# A nanobody against a Bacteroidales DUF4248 protein

An aspartate stands out among the alanines and leucines of the helical surface that this nanobody covers, its charge lying right beside a tryptophan of the starting binder. The target is a DUF4248 domain-containing protein from Bacteroidales, and the sequence here may be just one domain of it.

Target sequence: MENFKIRAYGIGELACCYFPDITVGAARRKLMYWISLQPDLVAALRASGFNGRVRSFLPVQVRLIVEALGEP

Starting nanobody (VHH, 123 residues): QVQLQESGGGLVQAGGSLRVSCAASGRTSGILMTAWFRQAPGKEREFLAAMTTDGLTNYGDSVRGRFTISRDYAKNSVDLQLDGLRPEDTAVYYCAALVLLIVGRIRPLKWYWGQGTQVTVSS

Predicted complex (target, then binder):
Amino acid sequence: MENFKIRAYGIGELACCYFPDITVGAARRKLMYWISLQPDLVAALRASGFNGRVRSFLPVQVRLIVEALGEP
Amino acid sequence: QVQLQESGGGLVQAGGSLRVSCAASGRTSGILMTAWFRQAPGKEREFLAAMTTDGLTNYGDSVRGRFTISRDYAKNSVDLQLDGLRPEDTAVYYCAALVLLIVGRIRPLKWYWGQGTQVTVSS
């Protein structure tokens, strides 16, 4: 019905796209763990403005995640 | 296997403008994002701007509104237009490309860096 779109997402919002069958908190932790396994992805997210204070991914950050992990 | 060559640096008076360019060669089909950074002596490298291959952009806070990243299809380059330059913008400007490598099911990313181009802004 709906195709995944590259846009800004809340961290929990995107995580639930990847892991729809668990709680939002668990999904967020799992997504961040998957990202942490790729240091160059972590560096790319930081270079594009992601840090410990942001609660969402910018469209460019979503593109990087999807290219590294595949679409949800 | 990706080589990056920066150009367009130089000396400019405060308030002036420069355009720095980043040409990529080699196995460029895997490039996901091209970014510009700068580093002044004694300071940490600072993110300036990035553009994905499909045109999504992001800017560092210190340069938002003064610097513009763009793709020049005629030169096959990713350029950074530097406007309203100040002496504190003096630095070596680096191009970097984030490349997707596909190894089986794993999709590792790798950064490739250019050698940098000097931008000097005099008062």

Residues are numbered sequentially along each chain, not by an antibody scheme. All structures and changes in binding come from computational modelling, and none is measured. Each mutant is made from, and compared with, the reference, meaning the best design up to that point.

At the start, the binder's CDR3 lies across target Asp40, Leu41, Ala44 and Ala68. CDR1 meets target Leu64 and Glu67, and CDR2 covers target Ser48, Pro59 and Val60 and forms a salt bridge with target Arg63. Framework phenylalanines rest on target Ala47.

## CDR3 over the alanines and leucines

After L98E, the binder is predicted to bind more loosely. Leu98 in CDR3 rests against target Ala44, whereas the glutamate mutant cannot be placed reliably on the target. An alanine methyl offers nothing to a carboxylate, and nearby target Asp40 may repel it.

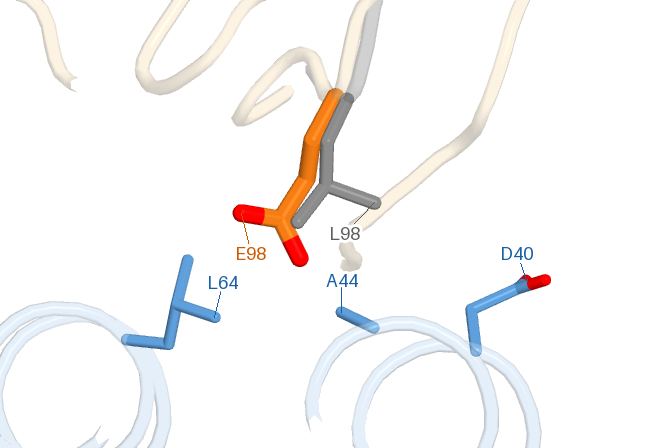
L98E laid onto the reference pose near target Asp40, Ala44 and Leu64, with the old side chain gray, the new one orange and target residues blue. Throughout, dashed lines are the polar contacts of just the one model drawn; a bond that most other predictions lack is treated as absent in the text.

Judged against the reference, L109Q is predicted to weaken binding. Leu109, also in CDR3, lies against target Leu41 and Ala68, and with glutamine the model finds no dependable arrangement of the complex. An amide would probably give up water here without finding good hydrogen-bond partners.

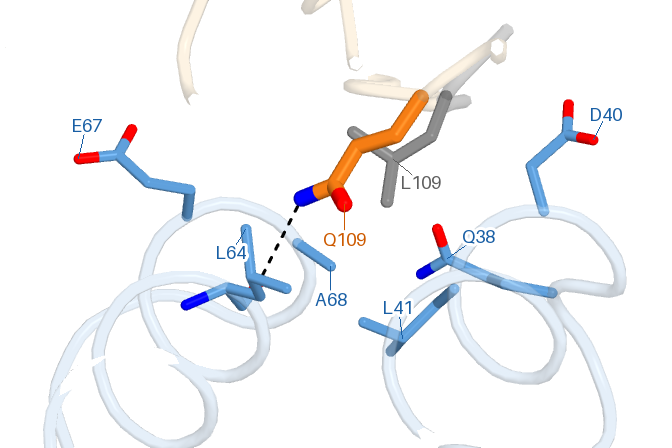
L109Q among target Gln38, Asp40, Leu41, Leu64, Glu67 and Ala68.

Introducing L98N lowers the binder's predicted affinity. The leucine's contact with target Ala44 gives way to an uncertain binding mode. Asparagine is neutral and close to leucine in size, which suggests that polarity is a liability here even without a charge.

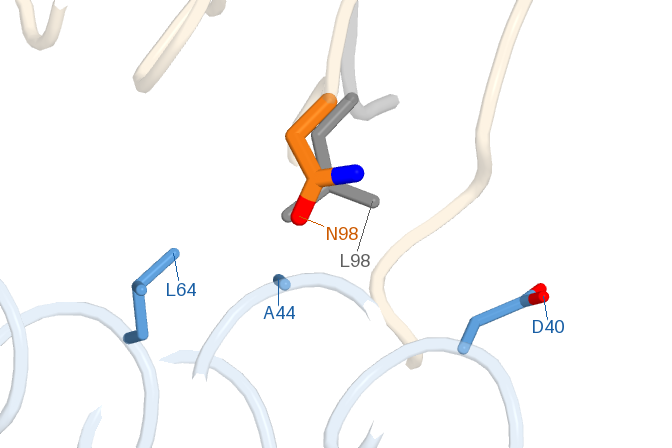
L98N beside target Asp40, Ala44 and Leu64.

## CDR2 at target Ser48

After N58Y, the binder is expected to bind about as before. Asn58 in CDR2 hydrogen-bonds to the backbone of target Ser48 and touches Ser48 and Val60. Tyrosine drops the hydrogen bond and the Val60 contact, keeps Ser48 and reaches target Leu58.

Elsewhere, binder Leu98 gains target Leu64 and the backbone of binder Leu109 bonds to target Gln38, while binder Thr52 leaves Val60. The gains and losses appear to cancel, and the reference keeps Asn58.

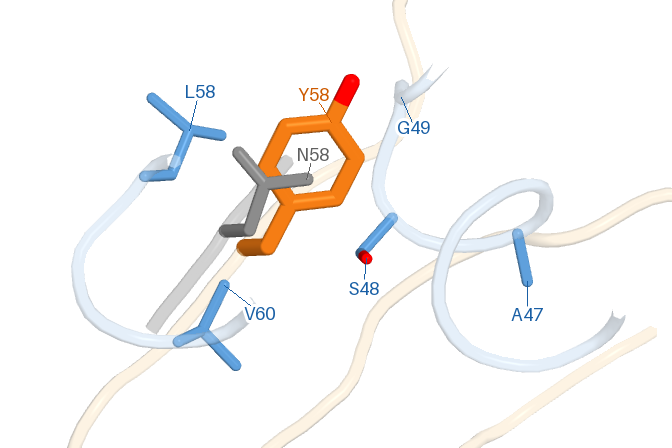
N58Y near target Ala47, Ser48, Gly49, Leu58 and Val60.

## CDR3 from target Gln38 to Ala68

Compared with the reference, L109S gives weaker predicted binding. Where leucine spans target Leu41 and Ala68, serine leaves the model unsure how the proteins meet. It is both shorter and more polar, and either property could spoil this nonpolar contact.

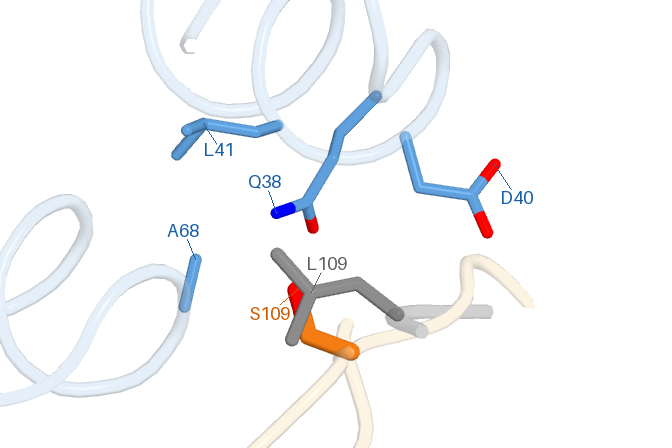
L109S with target Gln38, Asp40, Leu41 and Ala68.

Introducing L100F reduces the expected affinity. Leu100 in CDR3 only grazes target Glu67, yet the phenylalanine mutant has no trustworthy docked structure. So light a contact does not explain the loss, though a bulky ring might disturb the loop.

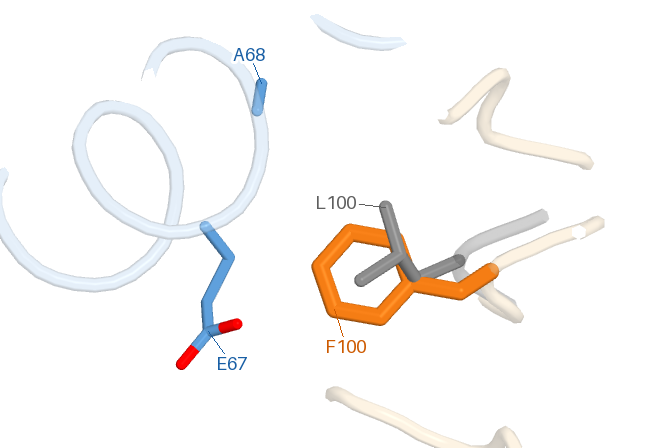
L100F next to target Glu67 and Ala68.

After L98K, the binder is predicted to hold the target less tightly. Lysine might seem a partner for target Asp40, but it replaces the leucine lying on Ala44 and yields no convincing complex. With acidic, neutral and basic replacements all faring worse, position 98 appears to need a nonpolar side chain.

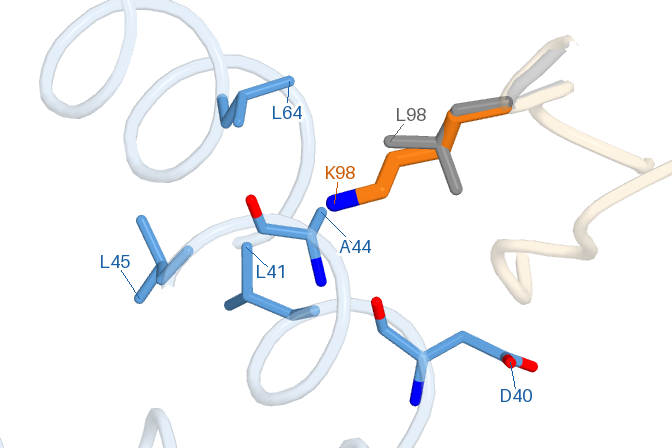
L98K laid onto the reference pose near target Asp40, Leu41, Ala44, Leu45 and Leu64.

Judged against the reference, P108F greatly improves predicted binding. Proline and phenylalanine at this CDR3 position both merely brush target Gln38, and the gain elsewhere is binder Met33 meeting target Ser48. These contacts do not account for so large an effect. Removing proline's backbone restraint may let the loop settle differently, or the ring may support the loop itself. The P108F mutant becomes the reference.

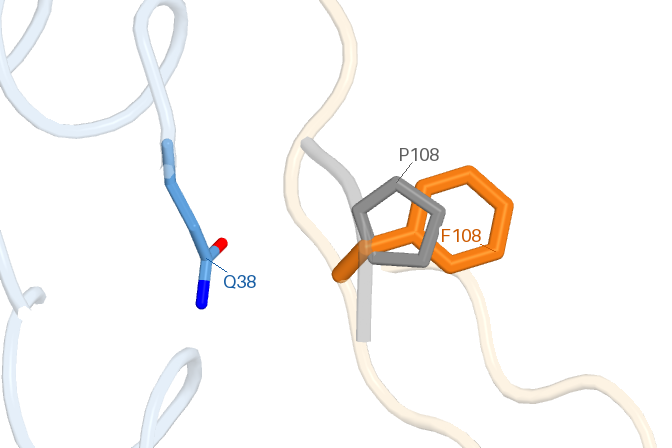
P108F beside target Gln38.

Introducing W111M sharply lowers the predicted affinity. In the reference, Trp111 of CDR3 covers target Asp40, Ala43 and Ala44 and hydrogen-bonds to the Asp40 backbone. Methionine bonds to Asp40 through its own backbone, but its packing is confined to Ala44.

Contacts also shift across CDR1, CDR2 and the framework: binder Met33 trades target Ser48 for Leu64, for example, and binder Ala50 leaves target Ala47. A thin, flexible side chain probably covers this stretch of helix less well than a flat ring.

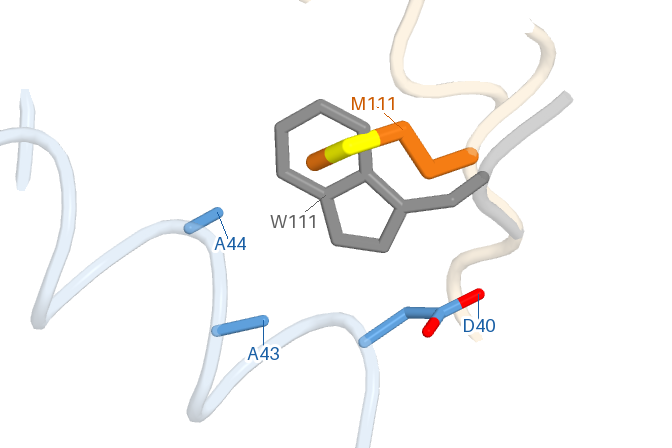
W111M against target Asp40, Ala43 and Ala44.

After L109A, the binder is expected to bind more loosely. Alanine gives up the contacts with target Leu41 and Ala68, although its backbone bonds to target Gln38. Among other shifts, binder Trp111 loses target Ala43 and binder Leu98 gains target Asp40. Since alanine adds no polar group, the result suggests that leucine's reach matters in its own right.

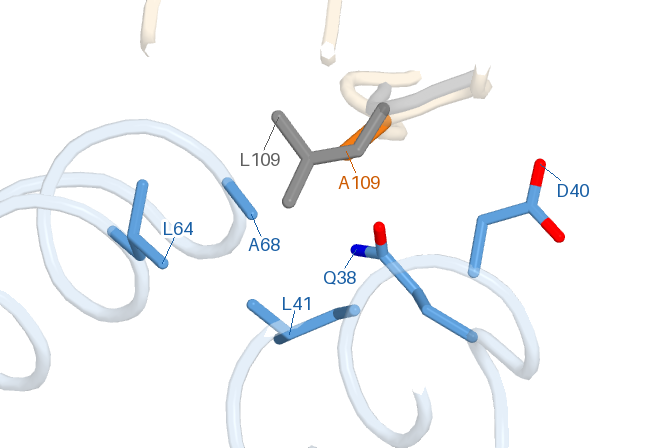
L109A among target Gln38, Asp40, Leu41, Leu64 and Ala68.

Relative to the reference, L109Y gives far weaker computed binding. The leucine's fit against target Leu41 and Ala68 is replaced by a complex that cannot be modelled with confidence. More bulk is apparently no remedy, and a rigid ring tipped with a hydroxyl may not fit between these helices.

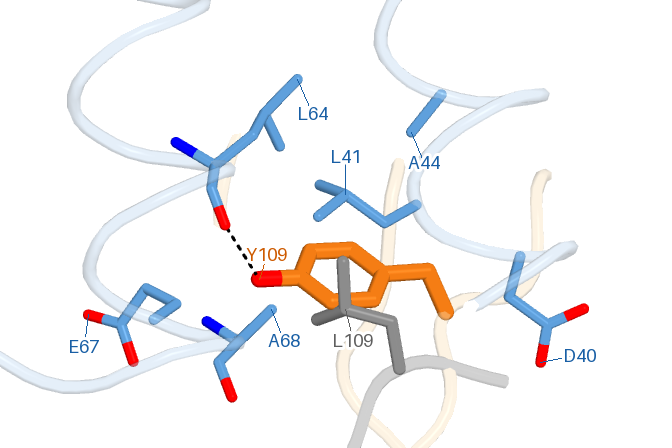
L109Y with target Asp40, Leu41, Ala44, Leu64, Glu67 and Ala68.

Introducing L109D also cuts the predicted affinity steeply, and again no reliable binding mode emerges. Aspartate would bring a charge to the Leu41 and Ala68 patch that leucine covers, with target Asp40 and Glu67 close by. Lost packing, the cost of shedding water and repulsion could all contribute.

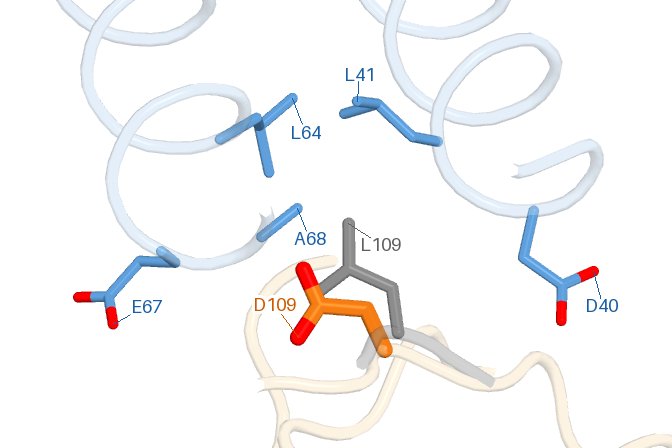
L109D laid onto the reference pose near target Asp40, Leu41, Leu64, Glu67 and Ala68.

After L100P, the binder is predicted to bind tighter. In the present reference Leu100 leans on target Glu67, which proline hardly reaches, so the benefit seems to arise further along CDR3. The backbones of binder Arg107 and Leu109 now hydrogen-bond to target Gln38, and Arg107 meets target Gly70, although binder Trp111 loses target Ala43.

Proline restricts the backbone and may favor a loop shape that presents these groups to the target. L100P joins P108F in the reference.

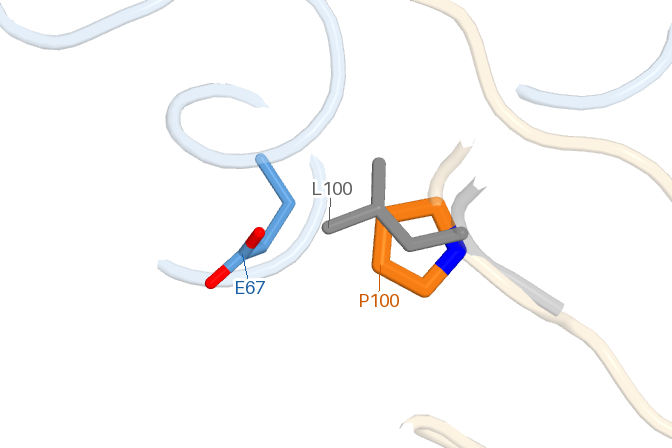
L100P next to target Glu67.

## Position 111 and its CDR3 neighbors at target Asp40

Judged against this reference, W111F improves predicted binding. Tryptophan here touches target Asp40 and Ala44 and bonds to Asp40 through both its backbone and its side chain. Phenylalanine keeps the backbone bond and the packing, gives up the side-chain bond and adds target Ala43.

Binder Met33 also gains target Ala44 and Ala47, and binder Leu56 gains target Ser48. The smaller, wholly nonpolar ring may let the binder sit closer to the alanine-rich helix. W111F is carried forward with P108F and L100P.

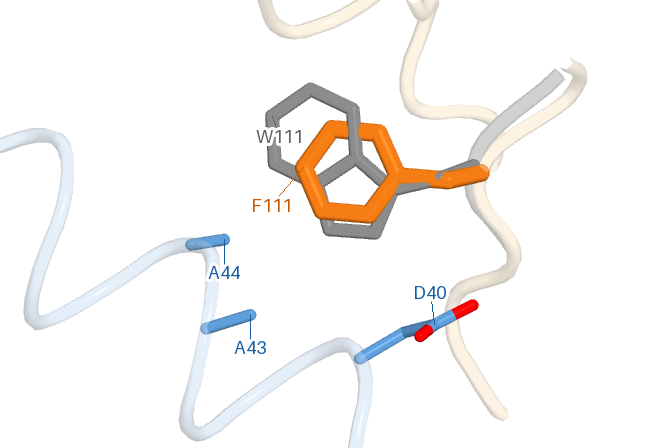
W111F against target Asp40, Ala43 and Ala44.

Introducing F111Y greatly decreases the modelled affinity. Tyrosine retains the backbone bond and contact with target Asp40 but loses phenylalanine's contacts with Ala43 and Ala44, and binder Leu56 leaves target Ser48. The only chemical difference is a hydroxyl, whose added length or need for a polar partner may pull the ring off the alanines.

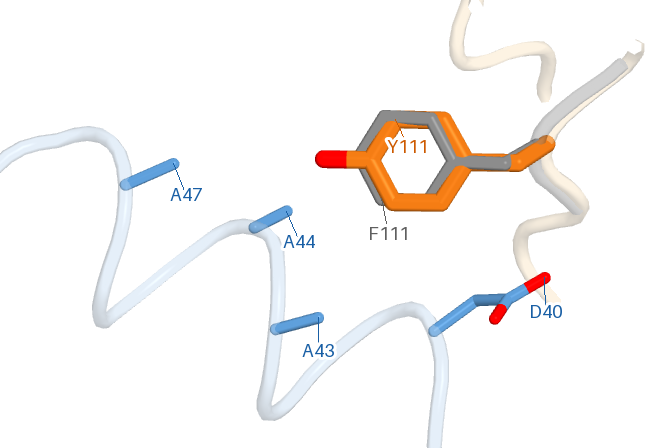
F111Y near target Asp40, Ala43, Ala44 and Ala47.

After F108T, the binder is expected to bind far more loosely. Phe108, which in this reference rests against target Gln38, gives way to a threonine that hydrogen-bonds to target Asp40. Binder Met33, Ala50 and Leu56 lose target Ala44, Ala47 and Ser48 respectively, while new contacts form with target Arg63, Leu64 and, through the framework, Ala47.

The new hydrogen bond does not appear to make up for these changes. Threonine also lacks proline's restraint, so the benefit of P108F probably owes something to the ring itself.

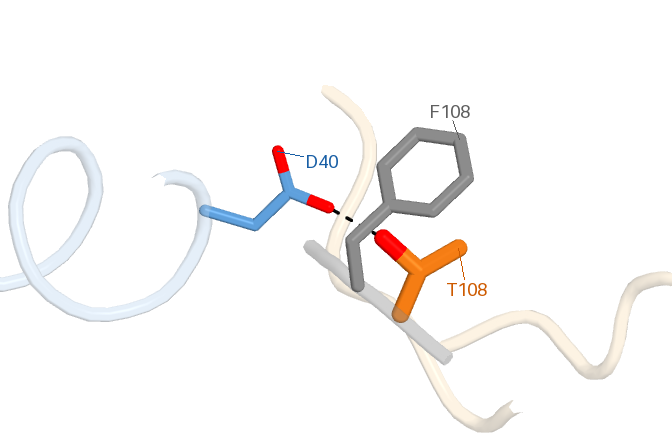
F108T beside target Asp40, with the reference binder laid onto the mutant's pose.

Set against the reference, F111N diminishes predicted binding. Asparagine keeps the backbone bond to target Asp40 and adds one from its side chain, but no longer covers Ala43 and Ala44. Binder Leu98 shifts from target Ala44 to Asp40, and binder Arg107 gains target Leu69. Polar bonding to the aspartate seems a poor trade for covering the alanines, though the contacts do not explain why asparagine costs less than tyrosine.

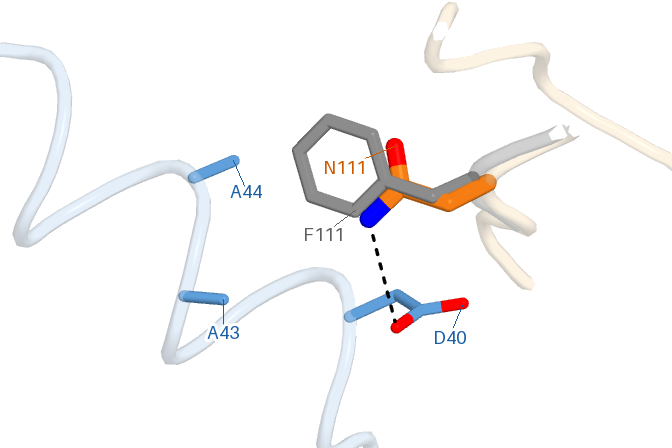
F111N with target Asp40, Ala43 and Ala44.

## The interface as a whole

The best design overall carries L100P, P108F and W111F. It is predicted to bind far better than the starting nanobody, and its interface is modelled with confidence.

Final sequence: QVQLQESGGGLVQAGGSLRVSCAASGRTSGILMTAWFRQAPGKEREFLAAMTTDGLTNYGDSVRGRFTISRDYAKNSVDLQLDGLRPEDTAVYYCAALVPLIVGRIRFLKFYWGQGTQVTVSS

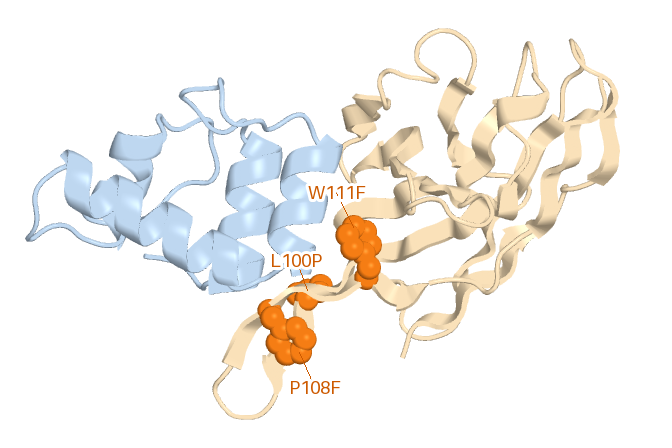
The final complex, with the target pale blue, the binder pale orange and the side chains that differ from the start as orange spheres.

The predictions favor close nonpolar cover of the target's helices, led by CDR3. Leucine is preferred at binder position 98, over target Ala44, and at 109, where it finally touches target Leu41, Leu64, Glu67 and Ala68. At 111, phenylalanine is the best side chain tried for target Asp40, Ala43 and Ala44. Phenylalanine at 108 and proline at 100 are also favored, perhaps for shaping the loop more than for their own contacts.

The modelled hydrogen bonds mostly involve backbone, with binder Arg107 and Leu109 bonding this way to target Gln38, and Phe111 to target Asp40. Binder Met33 and CDR2 cover target Ala47, Ser48 and Val60, where binder position 58 accepts asparagine or tyrosine about equally.

The predictions argue against polar or charged residues at 98, against smaller, polar or tyrosine replacements at 109, against phenylalanine at 100, and against methionine or tyrosine at 111. Target Asp40 invites side-chain hydrogen bonds, but threonine at 108 and asparagine at 111 each make one and are still expected to bind more weakly than phenylalanine.